Target, a DUF302 domain-containing protein from Exiguobacterium: MFDYTVTSHHDLDRVMTQLKQALSEASFGVLWEFDLAKKFEEKELSFAENYHILEVCQPKEAHRVVSHDLRAGYFLPCKIVVYTEDGQTKIGMPKPTALMDLADEAALQTVAEEVEHTLRHVIDQSAQ

Starting antibody Fv: VH: QVQLQESGPGLVKPSQTLSLTCSFSGFLFKSLVIGVGWIRQPSGKGLEWLAYIYYDDEKEYNPSLKSRLTISKDTSKNQVSLKITSVTAADTAVYFCARRLGYYTDYWGQGTLVTVSS VL: DIQMTQSTSSLSASVGDRVTITCRASQRLFGRVAWYQQKPGKAVKLLIYYGDRLESGVPSRFSGSGSGTDYTLTISSLQQEDFATYFCQQYLSDPPTFGQGTKLEIK

Here is the predicted structure of the unmutated complex.
């Protein structure tokens, strides 16, 4: 499976607040946040769920990866999505290891494993 | 197969410079995720990280000691060296060469004792 | 700097015992914890990384667990060769810092 996704019993706003706090404690910055559902509404496209996309980055790790291989930036920054489904809040991401498997380089896979492990803990704690 | 071997002076007088060398084998020092560096342990006490150096010559130092530390490498000899200036009795410790994989240490040398004494 | 505390400096146990060693961090670590074994005159050995991942070649009686600020190393059935000093380490932020160590002694 390409994704890591968890369900929270808290509403979306609380999960978003907890996520931003955990990211900050883990030294990840939120570079960009996008309310996709609001964009659909602005374009008069019906969509029943809340849907937020965050792009997050650990600057030191990103610098090391891109300095090694400029094409590694095609996979950056990391994405985390918070959305509603069937009355529940979900938090998920594409697994960094699944993305870096496409690059077929052992050093990039090592970095991806470390990022993925940290972000899984971030996501888990954000859902509590 | 990965081996790290420390070499040091054994005894150093206060105020002098302590020089340590690590000779390593069993891996290529070319990966972005591999660093080589130094951790020390005073007798009966905890471990203290000192410095890492990477293939591209990027260096990281413990901030509390940074003004006294210099780490360097000789890639042709598979060696990493550390200098500590202005030593005192507080610098008496076993000094370990260590390999960093990503951010944790996966291989250590056996350590070399350095005593700072008049 | 992140402080790592191993509240127990010495622990006595017998072969066959289940042993648990605890480490507490001054902030959440998000699984960036390693455990090491140190014996006199020998190189320090990595046992556990990512808080719960067993290093290759380490016996399966060793396991790691924890989240947030609290992490543990467990030896499910203590063997004669397991009497050593054990350290936790955080590697979330530099400087990486270590617990004070827990010496596991024969009872």
């Amino acid at each position: 499976m390409f994704d890591y996704t968890v369900t929270s019993h808290h509403d979306l706003d609380r999960v978003m607040t907890q996520l931003k706090q955990a990211l900050s404690e883990a030294s990840f910055g939120v570079l960009w946040e996008f309310d996709l559902a609001k964009k659909f509404e602005e374009k008069e496209l019906s969509f029943a769920e809340n849907y937020h996309i965050l792009e997050v980055c650990q600057p030191k790790e990103a610098h090391r990866v891109v300095s090694h291989d400029l094409r590694a930036g095609y996979f950056l920054p990391c994405k985390i999505v918070v959305y509603t489904e069937d009355g529940q809040t979900k938090i998920g991401m594409p697994k960094p290891t699944a993305l870096m498997d496409l690059a077929d380089e052992a050093a990039l896979q090592t970095v991806a494993e470390e990022v993925e492990h940290t972000l899984r803990h971030v996501i888990d704690q954000s859902a509590q | 197969q990965v081996q790290l071997q420390e070499s040091g002076p054994g005894l150093v007088k206060p105020s002098q410079t302590l020089s340590l060398t690590c000779s390593f084998s069993g891996f290529l020092f070319k990966s972005l995720v591999i660093g080589v560096g130094w951790i020390r342990q005073p007798s009966g006490k905890g471990l203290e990280w000192l410095a890492y150096i990477y293939y591209d010559d990027e260096k990281e130092y413990n901030p509390s000691l940074k003004s006294r530390l210099t780490i360097s490498k000789d890639t042709s000899k598979n060696q990493v060296s550390l200098k500590i200036t202005s030593v005192t009795a507080a610098d008496t410790a076993v000094y370990f060469c260590a390999r960093r994989l990503g951010y944790y240490t996966d291989y250590w040398g056996q350590g070399t004792l350095v005593t700072v004494s008049s | 700097d992140i402080q790592m505390t191993q509240s127990t400096s010495s622990l006595s146990a017998s072969v066959g015992d289940r042993v648990t060693i605890t480490c507490r961090a001054s902030q959440r670590l998000f699984g960036r914890v390693a455990w090491y074994q140190q014996k006199p005159g020998k190189a320090v050995k990595l046992l556990i990384y990512y808080g719960d991942r067993l290093e290759s070649g380490v016996p399966s009686r060793f396991s790691g667990s924890g989240s947030g600020t609290d992490y543990t190393l467990t030896i499910s059935s203590l063997q004669q060769e397991d009497f050593a000093t054990y350290f936790c380490q955080q590697y979330l932020s530099d400087p990486p810092t270590f617990g004070q160590g827990t010496k596991l002694e024969i009872k």

The site is mostly helical, taking in target residues around E25, from E61 to H68, and from A107 to Q125. Binder residues are marked heavy or light, and numbering is sequential along each chain. All structures are computed, and every effect on binding comes from a calculated interface score rather than an experiment. Each candidate is made from the current lead and compared with it, and its mutations carry forward only if it takes the lead.

## Heavy L32->F

Heavy L32, in CDR-H1, rests against target H68 and A107. With phenylalanine here, the candidate is a far better predicted binder and becomes the current lead. The ring keeps both contacts and adds target R64, L108 and V111, while heavy L101 now meets target T110. The larger side chain probably fills this partly hydrophobic patch more completely.

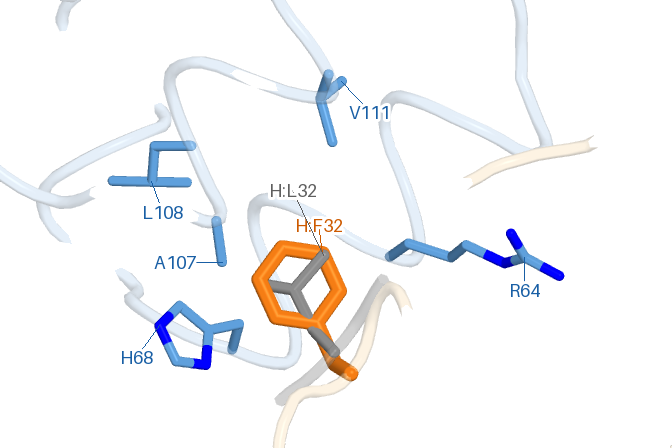
Heavy L32->F (old side chain gray, new orange) with target R64, H68, A107, L108 and V111 (blue). These views use one predicted model apiece and draw its polar contacts as dashes; the description keeps to bonds found in a majority of the models.

## Light R53->F and L92->K

Light R53 hydrogen-bonds to target H117, and light L92 lies against target A26. The predicted effect of mutating both is strongly negative. No reliable binding geometry emerges, and neither mutation can be blamed separately.

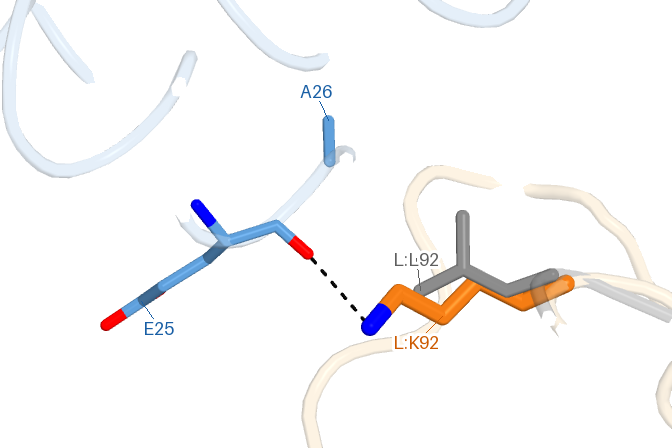
Light L92->K beside target E25 and A26.

## Heavy F32->I

Isoleucine replaces the ring touching target R64, H68, A107, L108 and V111. This candidate is far inferior by the score. Contact with target L108 and V111 disappears, suggesting that isoleucine, like leucine, lacks the ring's reach.

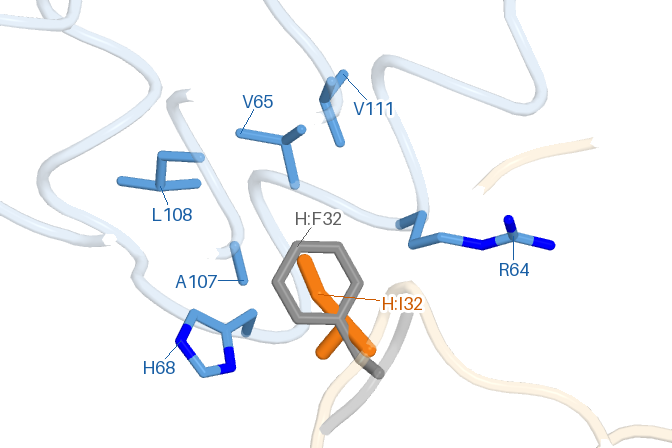
Heavy F32->I among target R64, V65, H68, A107, L108 and V111.

## Light G31->Q

Light G31, in CDR-L1, just grazes target H121. Glutamine is expected to hurt binding badly. The antibody cannot be placed with confidence, perhaps because the loop needs glycine's small size or backbone freedom.

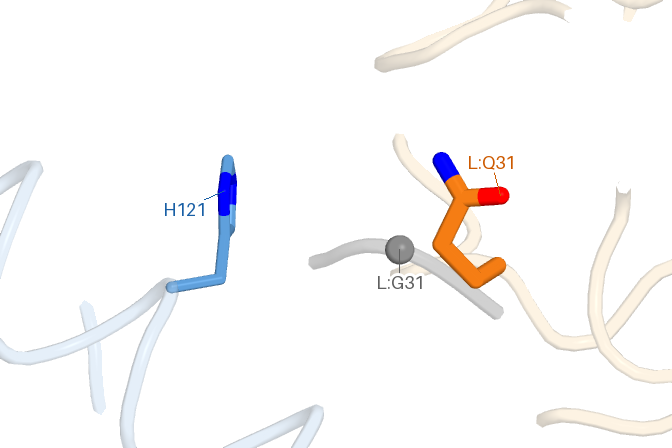
Light G31->Q next to target H121.

## Heavy G102->R

Heavy G102, in CDR-H3, makes faint contact with target R64 and E114. Arginine gives a much poorer predicted binder, with no dependable model of the complex. It could in principle pair with target E114, but its bulk may not fit.

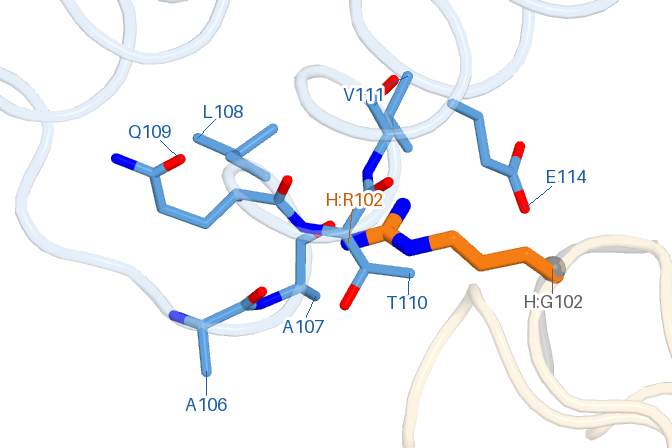
Heavy G102->R laid onto the current lead's pose, with target A106 through V111 and E114.

## Heavy E60->D and G102->L

This candidate shortens heavy E60, which forms a salt bridge with target K60, and puts leucine at the glycine near target R64 and E114. By the score it is far inferior. Its placement is uncertain. Crowding at heavy position 102 would fit the arginine result, although the shorter acid may also contribute.

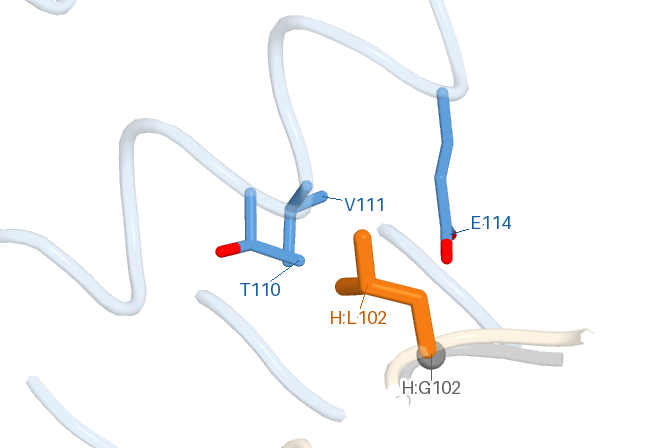
Heavy G102->L overlaid on the current lead's pose, with target T110, V111 and E114.

## Heavy L101->Y

Heavy L101 sits against target T110. Tyrosine has a large negative predicted effect. There is no trustworthy model to show why, though the long, rigid ring may be hard to accommodate.

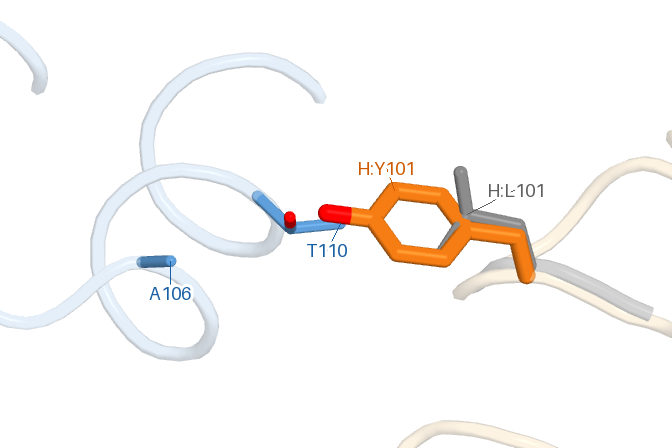
Heavy L101->Y superimposed on the current lead's pose, with target A106 and T110.

## Heavy Y54->K

The ring of heavy Y54, in CDR-H2, leans on target R64. The lysine candidate is a far poorer predicted binder. It sets a positive charge near that arginine, so repulsion is a likely cause. Elsewhere, heavy F32 loses target L108, and light R28 and F30 both lose target Q125.

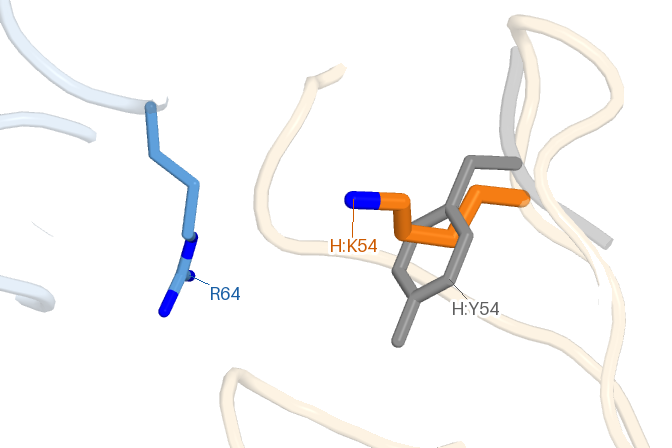
Heavy Y54->K beside target R64.

## Heavy E60->S and light L92->I

Serine replaces the acid paired with target K60, and isoleucine replaces the leucine on target A26. Together they are expected to hurt considerably. The binding geometry is unresolved, and the missing charge cannot be separated from the altered branching as a cause.

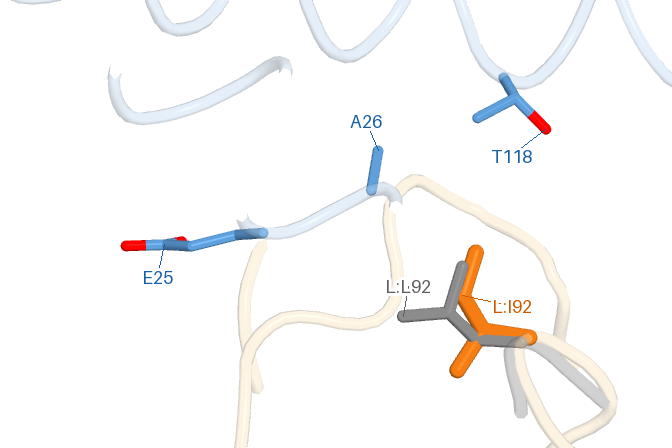
Light L92->I with target E25, A26 and T118.

## Light G31->V

Valine takes the place of the glycine that brushes target H121. The result is far inferior by the score and yields no convincing complex. Since polar glutamine and nonpolar valine fare alike, space or backbone shape probably matters more here than polarity.

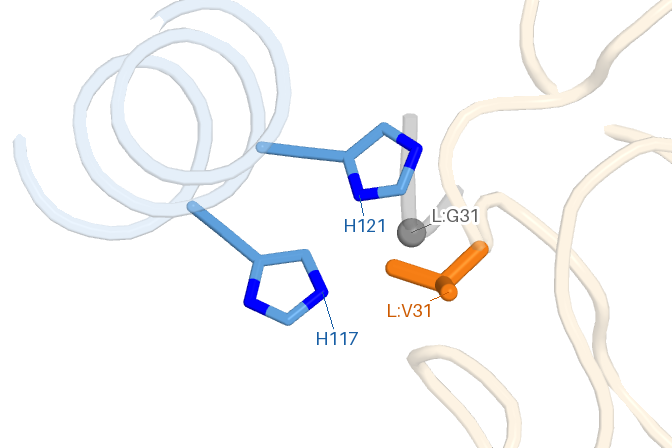
Light G31->V near target H117 and H121.

## Light Y50->H and R53->S

In CDR-L2, light Y50 covers target E113, E114 and H117 and hydrogen-bonds to the E114 backbone, while light R53 bonds to target H117. The predicted effect of the pair is roughly neutral, and the current lead stays. Histidine covers the same three residues and hydrogen-bonds to target E114, whereas serine only skims target H117. Another ring can apparently stand in for tyrosine, and the arginine's bond seems dispensable in this combination.

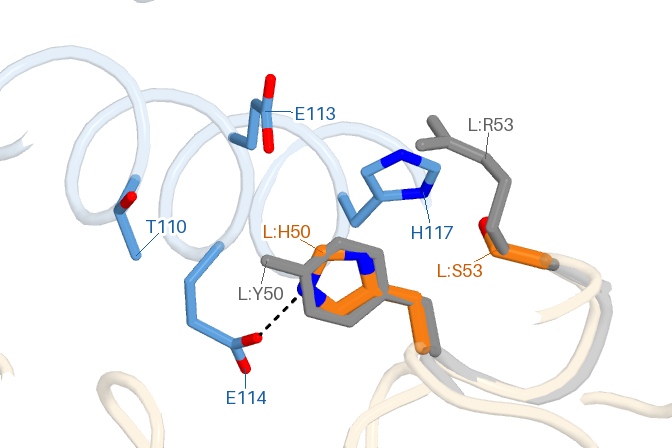
Light Y50->H and R53->S with target T110, E113, E114 and H117.

## Heavy F32->V and light F30->M

Heavy F32 occupies the patch around target H68 and L108, while light F30 spans target A22, E25, A26, H121, V122 and Q125. Replacing both gives a much poorer predicted binder. No credible placement is found. Losing two broad aromatic contacts is a plausible cause, but the share of each is unknown.

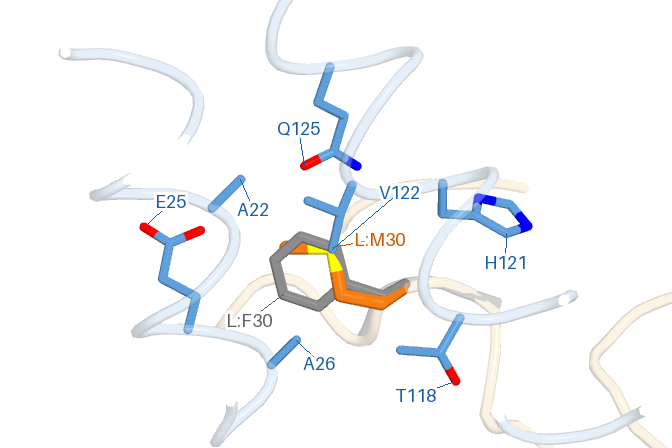
Light F30->M among target A22, E25, A26, T118, H121, V122 and Q125.

## Light R32->M

Light R32 forms a salt bridge with target E61 and a hydrogen bond with target T118. The methionine candidate is about level by the score and is not carried forward. It makes neither bond and only brushes target T118. Those polar interactions may do little more than repay the cost of taking arginine out of water.

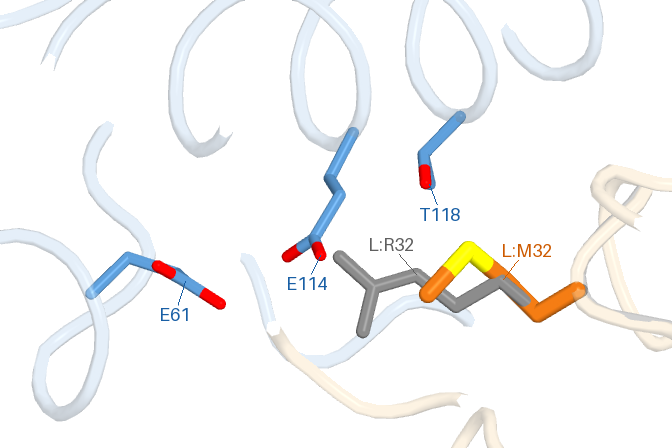
Light R32->M with target E61, E114 and T118.

## Light Y50->N

Asparagine replaces the tyrosine lying across target E113, E114 and H117. The predicted effect is strongly negative, and the modelled complex is unreliable. Set beside the histidine candidate, this suggests that hydrogen-bonding ability cannot make up for a ring's flat surface.

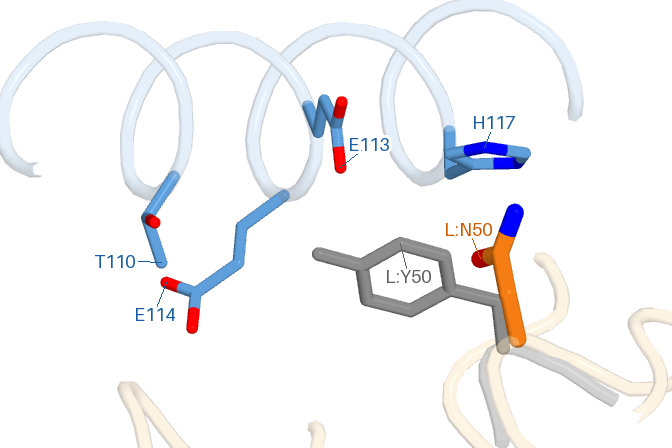
Light Y50->N laid onto the current lead's pose, with target T110, E113, E114 and H117.

## Heavy F32->K and light R53->F

Lysine replaces the ring that reaches from target R64 to V111, and phenylalanine replaces the arginine bonded to target H117. These mutations are expected to hurt greatly. The new contacts cannot be established. Lysine seems ill suited to a partly hydrophobic patch beside an arginine, but light R53->F also appears in an earlier, far poorer pair.

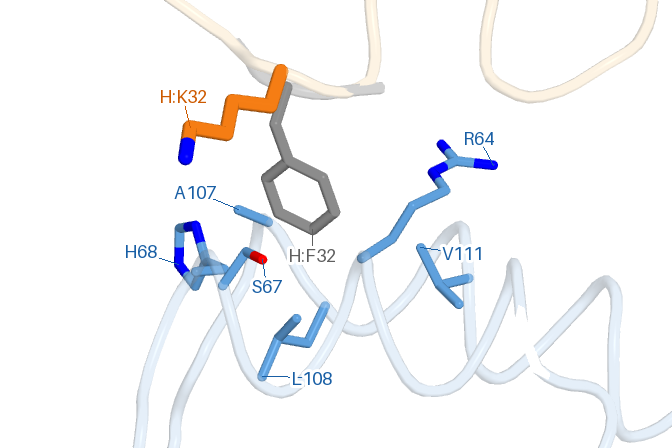
Heavy F32->K among target R64, S67, H68, A107, L108 and V111.

## Heavy Y54->F and light R32->E

Heavy Y54, against target R64, loses its hydroxyl, while light R32, bonded to target E61 and T118, reverses its charge. The candidate is far inferior by the score and has no well-defined placement. Because neutral methionine is tolerated at light position 32, repulsion from target E61 is a reasonable guess, though this pair does not isolate it.

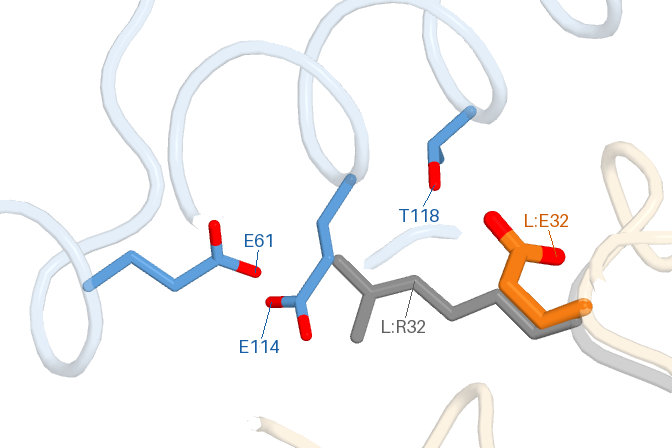
Light R32->E overlaid on the current lead's pose, with target E61, E114 and T118.

## Heavy Y54->F and light L92->N

Phenylalanine again replaces the tyrosine on target R64, this time with asparagine replacing the leucine on target A26. This candidate is far superior by the score and becomes the current lead. Heavy F54 stays against target R64, and light N92 hydrogen-bonds to the backbone of target E25. Light R32 trades its salt bridge with target E61 for hydrogen bonds to target Q58 and the A26 backbone. These bonds may outweigh a new close approach between the like charges of heavy R100 and target R64, but neither mutation is tested alone.

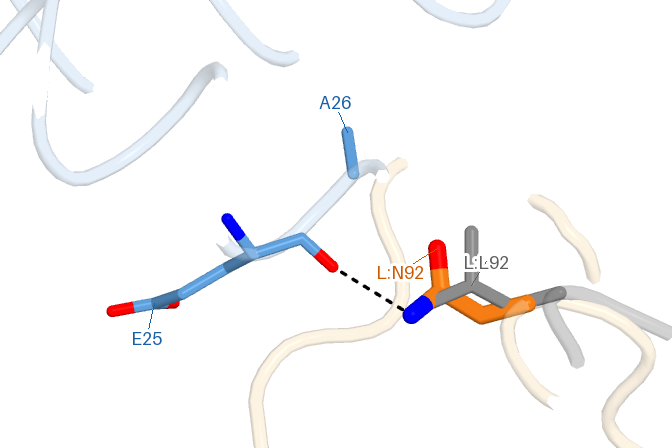
Light L92->N beside target E25 and A26.

## The resulting design

The best design of the series carries heavy L32->F, heavy Y54->F and light L92->N. It is a far better predicted binder than the start, and its interface is modelled with confidence.

Its sequence: VH: QVQLQESGPGLVKPSQTLSLTCSFSGFLFKSFVIGVGWIRQPSGKGLEWLAYIFYDDEKEYNPSLKSRLTISKDTSKNQVSLKITSVTAADTAVYFCARRLGYYTDYWGQGTLVTVSS VL: DIQMTQSTSSLSASVGDRVTITCRASQRLFGRVAWYQQKPGKAVKLLIYYGDRLESGVPSRFSGSGSGTDYTLTISSLQQEDFATYFCQQYNSDPPTFGQGTKLEIK

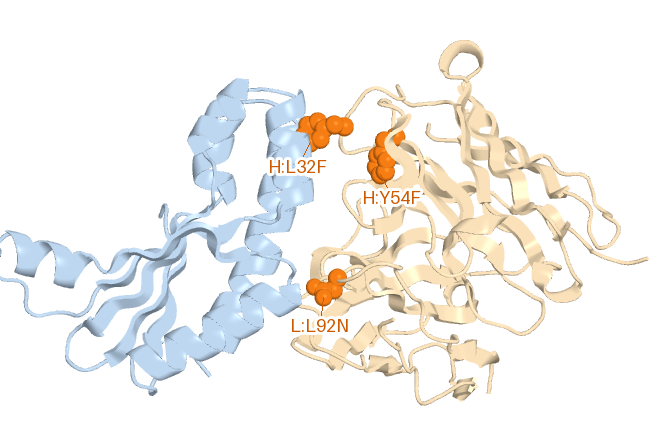
The whole final complex, with the target pale blue, the binder pale orange and side chains that differ from the start as orange spheres.

## What the predictions favor

The predictions favor aromatic rings spread over the target's helices. The clearest case is heavy F32, which reaches target L108 and V111 where leucine and isoleucine do not. Light F30 covers the patch around target A22 and V122, although it is never mutated alone. Light position 50 appears to need a ring against target E113, E114 and H117, with histidine tolerated alongside light S53.

Around these rings, the favored combination is an uncharged aromatic, heavy F54, against target R64, with a small amide, light N92, bonded to the target backbone. In the final model, light R28 also pairs with target E25, and heavy Y103 hydrogen-bonds to target E61. Light position 32 accepts arginine or methionine in the earlier lead, so a modelled salt bridge need not be essential.

The predictions also favor keeping light G31, heavy G102 and heavy L101 over the larger residues tried there. They argue against lysine at heavy position 54, next to target R64. With less certainty, because the evidence comes from paired mutations, they also argue against lysine at heavy position 32 and an acid at light position 32, near target E61.